The target is YhhX, a putative bacterial oxidoreductase.

Target sequence: MLTIAYIGNGKSANRYHLPFSLKLKDKIKVKTIYSRTKTTAWKRIEGVHYTTDINDIYNDPEIQLVVVSTPSSLHFQIGKAVLEHGKNALIEKPFTETYQEAKELFDLAKSKGLLVQCYQNRRYNSDF

Starting binder: SREDRFVRLLMRAAREILRDVAGESEEPKEAAKAFLYAIFVTLLRQTRSERIKRLYREFLRENF

In silico complex, binder last:
């Protein structure tokens, strides 16, 4: 059983990431969803812990993979914190703001034997 | 084994997700692939069974 958490509970998480997670509900566990502020905009998923305390994710040893679905300006700092707490990270596109930030995350993940992966939620046509 | 059954059921569900997005635009297809890749690589690294690692590697090779 793989236990995952979400850092971000906005439109992207609820429209893309969570539907995929729910199709796998008997094989993976969505344990915790963090958001900066409480919201009632989205239907709550039964059995999921909703929190505004990000340490409920960082300090939970059961959580193995964290989906980072925050505004892109936060991807580097949150991705780094996730890896520093020994957890794999799937980060929404755009991955980071700079090449140096991306290199730092990949180097950190490699040094800890962890995965960091970019997660696309924005459409690009080949015409661009 | 129990792990064998888990892996087979997970792979079936993952193939259904990939099938469901196949007719979509690039964004949901890319999102599904990235999500499933992260799950399968995480599980590949966790298992101590070389047989199960081979099943995960084969799935990743076939679909990614």
């Amino acid at each position: 059983m793989l236990t995952i958490a979400y850092i971000g509970n906005g439109k992207s998480a609820n429209r893309y990431h969570l539907p995929f997670s729910l199709k796998l509900k008997d094989k993976i566990k969505v344990k915790t969803i963090y958001s900066r502020t409480k919201t009632t905009a989205w239907k709550r998923i039964e059995g999921v812990h909703y929190t505004t305390d990000i340490n409920d994710i960082y300090n939970d040893p059961e959580i193995q993979l964290v989906v980072v679905s925050t505004p892109s300006s936060l991807h580097f700092q949150i991705g780094k914190a996730v890896l520093e707490h020994g957890k794999n990270a799937l980060i929404e596109k755009p991955f980071t703001e700079t090449y140096q930030e991306a290199k730092e995350l990949f180097d950190l993940a490699k040094s800890k034997g962890l995965l960091v992966q970019c997660y696309q939620n924005r459409r690009y046509n080949s015409d661009f | 084994s129990r792990e064998d059954r888990f892996v087979r059921l997970l792979m079936r569900a993952a193939r259904e997700i990939l099938r469901d997005v196949a007719g979509e635009s690039e964004e949901p297809k890319e999102a599904a692939k990235a999500f499933l890749y992260a799950i399968f690589v995480t599980l590949l690294r966790q298992t101590r069974s070389e047989r199960i690692k081979r099943l995960y590697r084969e799935f990743l090779r076939e679909n990614f």

Every structure and every change in binding here comes from computation rather than measurement.

## Candidate 1: positions 21 and 35

Problem: Relative to the starting binder, our first template, would V21→E/F35→L be expected to raise or lower binding?

Solution: Neither; predicted binding is about the same, so the template stays. Binder E21 rests against target F20, as valine did. In the binder's second helix, the smaller L35 keeps target F20 and S21 but trades I4 for L90. Binder D20 loses its salt bridge to target K23, so gains and losses may cancel.

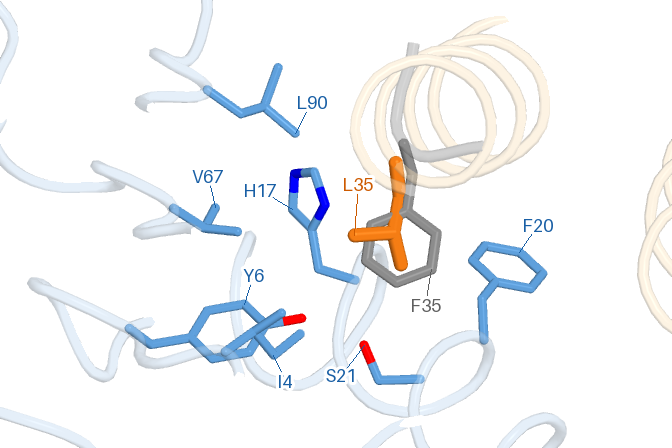
F35→L near target I4, F20, S21 and L90, with the old side chain gray, the new one orange and target residues blue. These views use one predicted model apiece and draw its polar contacts as dashes; the text counts only contacts that most of the models share.

## Candidate 2: positions 32 and 35

Problem: Should A32→I/F35→L be considered a gain-of-binding variant?

Solution: Yes, it is predicted to gain binding, and it becomes the template. Binder I32 offers target F20 more hydrophobic surface than alanine did, while L35 now sits against target H17 and L90. F35→L brought no net gain in candidate 1, which points toward I32, though neither mutation is tested alone.

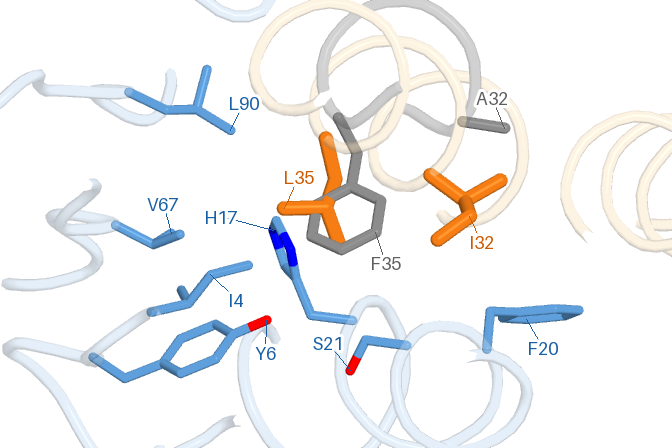
A32→I and F35→L near target H17, F20 and L90.

## Candidate 3: positions 9 and 27

Problem: Is L9→I/E27→V predicted to be the better binder?

Solution: No, it is predicted to be far worse. Binder I9 still meets target K27. Binder V27 touches target Y16 but cannot make glutamate's hydrogen bond, and binder L44 and R57 lose target F128. Both new residues are beta-branched, which may also strain the helices.

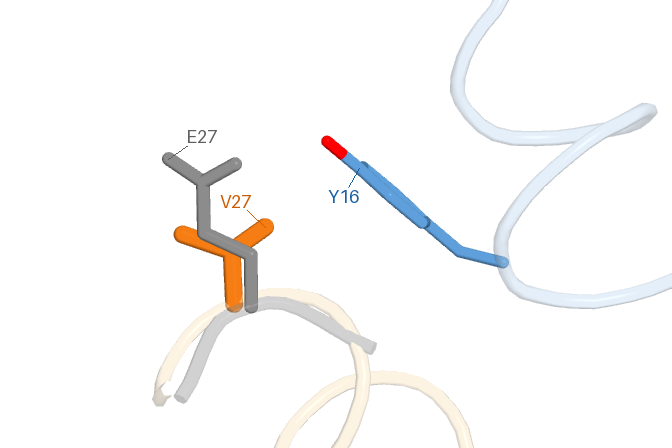
E27→V beside target Y16.

## Candidate 4: positions 37 and 64

Problem: Determine whether predicted binding rises after Y37→R/F64→Q.

Solution: Yes, it rises, and the template now carries both mutations. Binder R37 keeps target Q117, a polar neighbor that may suit arginine, but gives up tyrosine's contacts with Y124 and F128. The binder's terminal Q64 also leaves target Y124. Elsewhere, binder E24 reaches target F20 and binder I32 reaches target H17, so the gain may reflect better seating. Binder E27 loses its hydrogen bond to target Y16, suggesting that bond is dispensable.

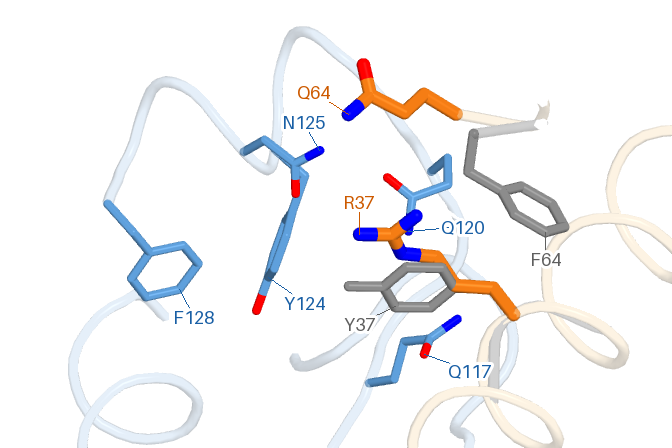
Y37→R and F64→Q near target Q117, Y124 and F128.

## Candidate 5: positions 28 and 42

Problem: Would P28→E/T42→I be expected to raise or lower binding relative to the template?

Solution: Lower it, most likely. Binder E28 stays against target Y16, and I42 extends beyond target L2 to L65, N88 and L115. However, binder A34 and A38 lose target L90 and L65, respectively. Isoleucine may crowd its neighbors, or the start of the second helix may miss proline's rigidity.

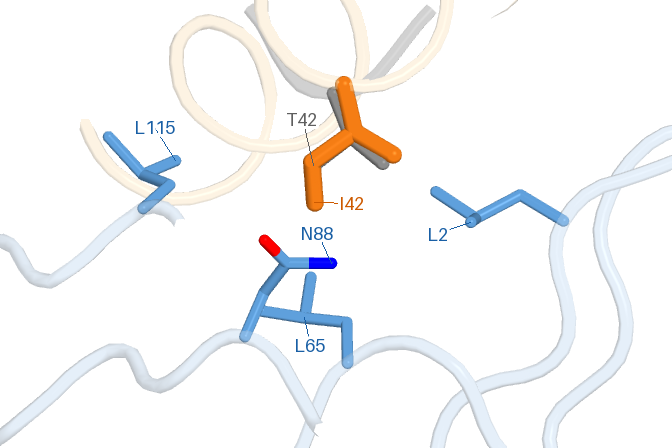
T42→I among target L2, L65, N88 and L115.

## Candidate 6: positions 36 and 47

Problem: Does L36→A/T47→S count as a gain-of-binding variant?

Solution: No, it suffers a large predicted loss. Binder L36 only grazes target L24, A36 only grazes F20, and loop position 47 has no lasting contact either way. Yet the first helix rearranges, with binder L10 and A13 leaving target K27. Leucine 36 may support the binder's own fold.

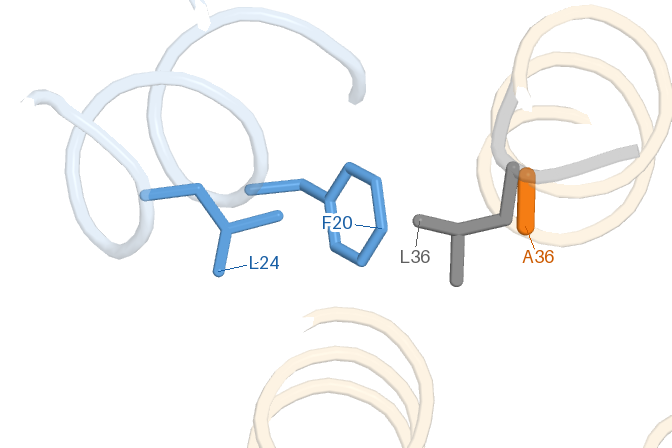
L36→A near target F20 and L24.

## Candidate 7: positions 20 and 36

Problem: Is D20→E/L36→A predicted to outperform the template?

Solution: No, it is predicted to be much worse. The longer binder E20 only brushes target K23, losing the salt bridge. Binder A36 now contacts target F20, but V21 and E24 lose it. A second large drop involving L36→A strengthens the suspicion that this leucine matters structurally.

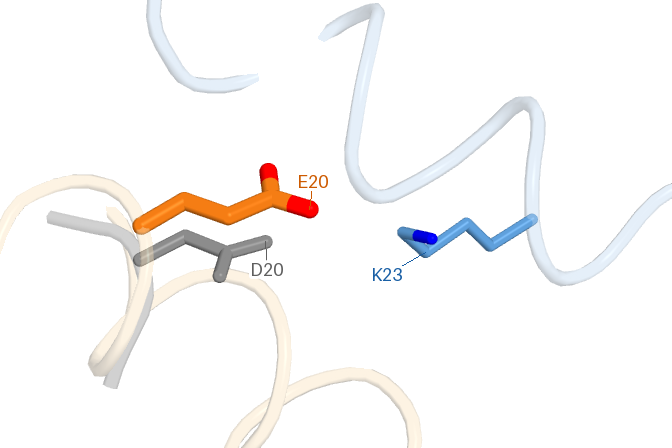
D20→E beside target K23, with the old binder superimposed on the new pose.

## Candidate 8: positions 14 and 33

Problem: Determine whether computed binding rises after A14→M/K33→R.

Solution: No, it falls sharply. Binder M14 leans on target L24, which alanine scarcely reached, and position 33 stays clear of the target. The contacts do not explain the drop; methionine may simply be too large for this part of the first helix.

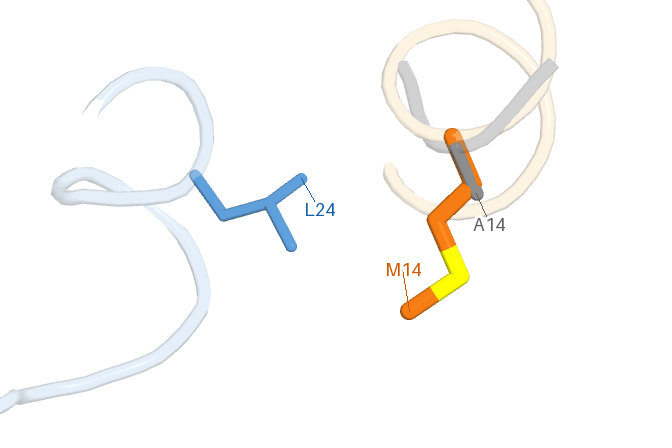
A14→M beside target L24.

## Candidate 9: positions 20 and 28

Problem: Would D20→E/P28→E be expected to strengthen or weaken binding?

Solution: Weaken it, most likely. This time binder E20 preserves the salt bridge to target K23, and E28 still meets target Y16. Nearby, binder E24 loses target F20 and binder A31 loses target H17. Both candidates carrying P28→E decline, consistent with proline helping to shape this corner.

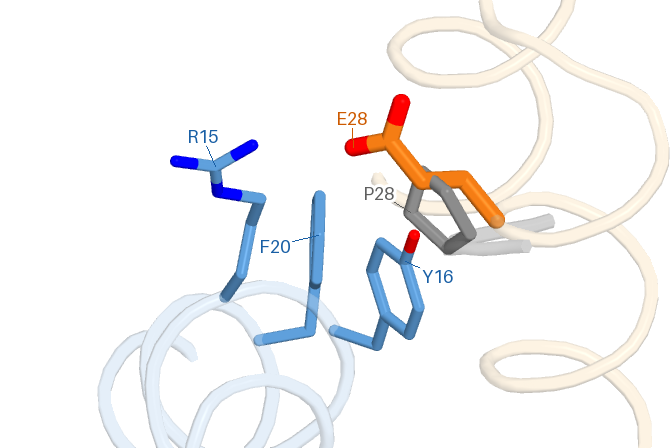
P28→E near target R15, Y16 and F20.

## Candidate 10: positions 21 and 42

Problem: Should V21→L/T42→V be considered a gain-of-binding variant?

Solution: No, the predicted effect is neutral, and the template stays. Binder L21 covers target F20 as valine did. Binder V42, close to threonine in shape, keeps target L2 and adds N88. Threonine's hydroxyl therefore seems unnecessary.

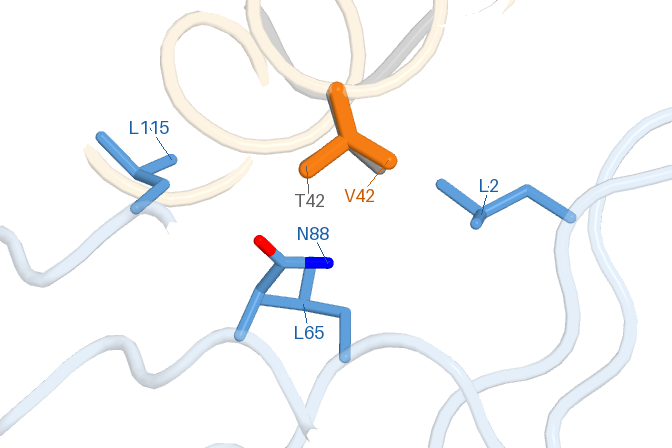
T42→V near target L2 and N88.

## Candidate 11: positions 35 and 45

Problem: Is L35→S/R45→Y predicted to be the better binder?

Solution: No, it is predicted to be far worse. Binder S35 hydrogen-bonds to target H17 but abandons the hydrophobic contact with L90. Binder Y45 lies against target L114 and L115 without arginine's hydrogen bond to the L114 backbone. Either exchange could be costly.

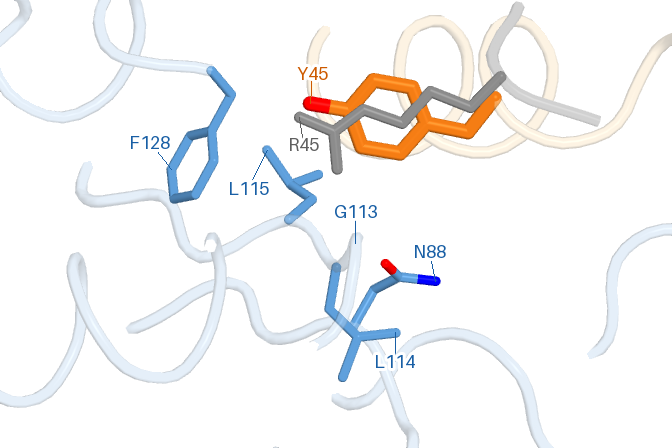
R45→Y near target L114 and L115.

## Candidate 12: positions 30 and 43

Problem: Determine whether modelled binding rises after E30→R/L43→I.

Solution: No, it falls steeply. Binder E30 forms a salt bridge with target K93, whereas R30 puts two positive charges together. Binder I43 also loses leucine's contact with target L2. Repulsion and poorer packing plausibly both contribute.

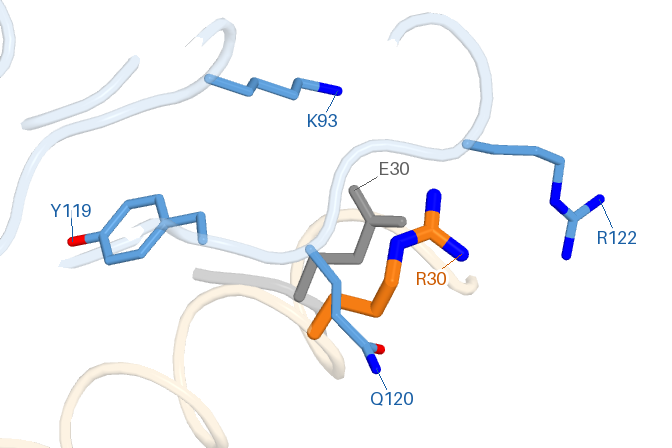
E30→R near target K93.

## Candidate 13: positions 14 and 39

Problem: Would A14→L/I39→V be expected to raise or lower binding?

Solution: Lower it greatly, most likely; the binder has no reliable modelled placement, so the new contacts are unknown. In the template, binder I39 reaches target L2 and I28, which valine may be too short to do. Leucine also adds bulk at binder position 14, near target L24, as methionine did in candidate 8.

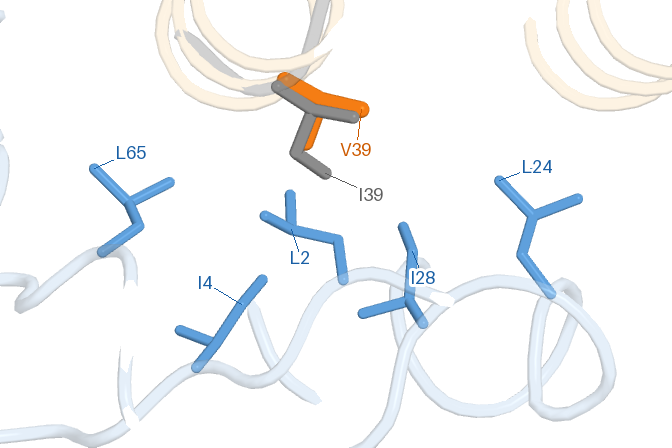
I39→V near target L2 and I28.

## Candidate 14: positions 13 and 27

Problem: Does A13→I/E27→I qualify as a gain-of-binding variant?

Solution: No, the predicted loss is large, and the binder's position is uncertain. In the template, binder A13 sits against target K27, perhaps leaving no room for isoleucine. Binder E27, beside target Y16, again gives way to a branched hydrophobic residue, echoing candidate 3.

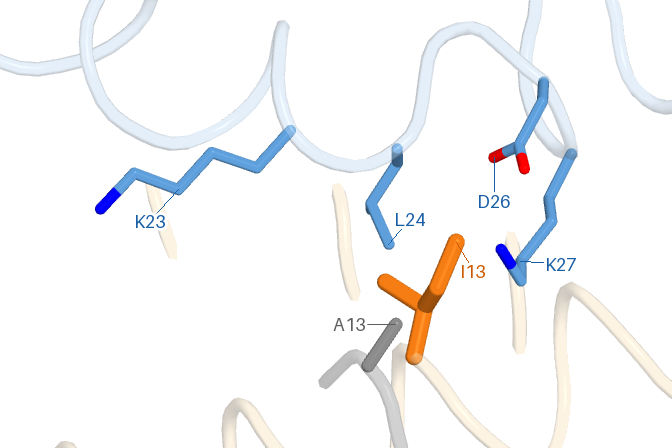
A13→I near target L24 and K27, with the variant superimposed on the earlier design's pose.

## Candidate 15: positions 21 and 38

Problem: Is V21→A/A38→Y predicted to improve on the template?

Solution: No, it is predicted to be much worse, with no dependable docking arrangement. Binder A38 nestles against L65 and L90 on the target's strands, where a tyrosine ring probably cannot fit. Shortening binder V21 may also sacrifice contact with target F20.

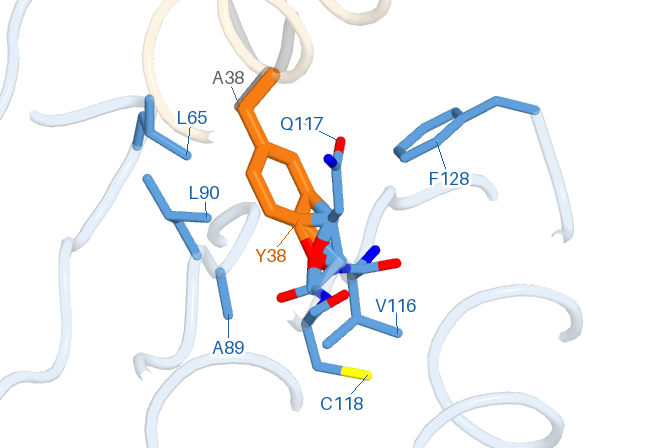
A38→Y near target L65, L90 and Q117.

## Candidate 16: positions 10 and 35

Problem: Determine whether predicted binding rises after L10→F/L35→M.

Solution: No, it drops substantially. Binder F10 keeps target K27 and I28 and adds L24, while M35 keeps target H17 but swaps L90 for F20. Binder A13 loses target K27, and binder A34 loses target L90. The larger ring or the longer methionine may unseat the helices.

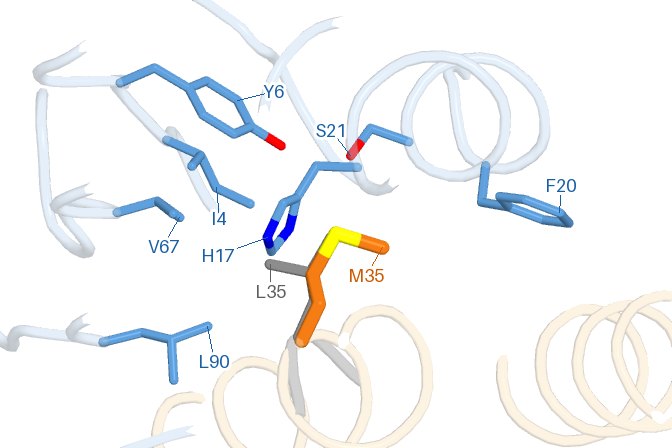
L35→M near target H17, F20 and L90.

## What the target wants

Candidate 4 is the best design overall, carrying A32→I/F35→L/Y37→R/F64→Q. It is predicted to bind better than the start, with a confidently modelled interface.

Final binder: SREDRFVRLLMRAAREILRDVAGESEEPKEAIKALLRAIFVTLLRQTRSERIKRLYREFLRENQ

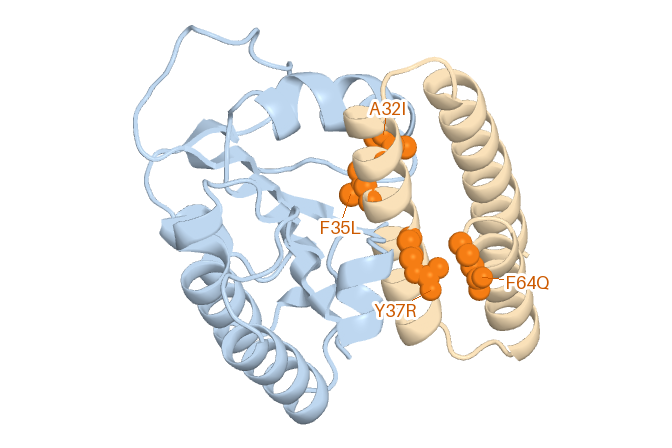
The final complex, with the target pale blue, the binder pale orange and the mutated side chains as orange spheres.

The predictions favor a close-fitting hydrophobic face on the binder's second helix: I32 against target H17 and F20, L35 against H17 and L90, a small A38 against L65 and L90, and I39 and L43 against L2. From the first helix, binder L10 and A13 meet target K27, while I17 covers target F20, K23 and L24. Binder positions 21 and 42 appear more tolerant.

Around that face, they favor acidic binder residues at 20 and 30, opposite target K23 and K93, and arginines at 37 and 45, against target Q117 and the L114 backbone. Binder E27, P28 and L36 also look worth keeping.

They disfavor extra bulk at binder positions 10, 13, 14 and 38, serine at 35 and positive charge at 30. Because the mutations come in pairs, each preference remains an inference, but overall a snug fit seems to matter more than added contact.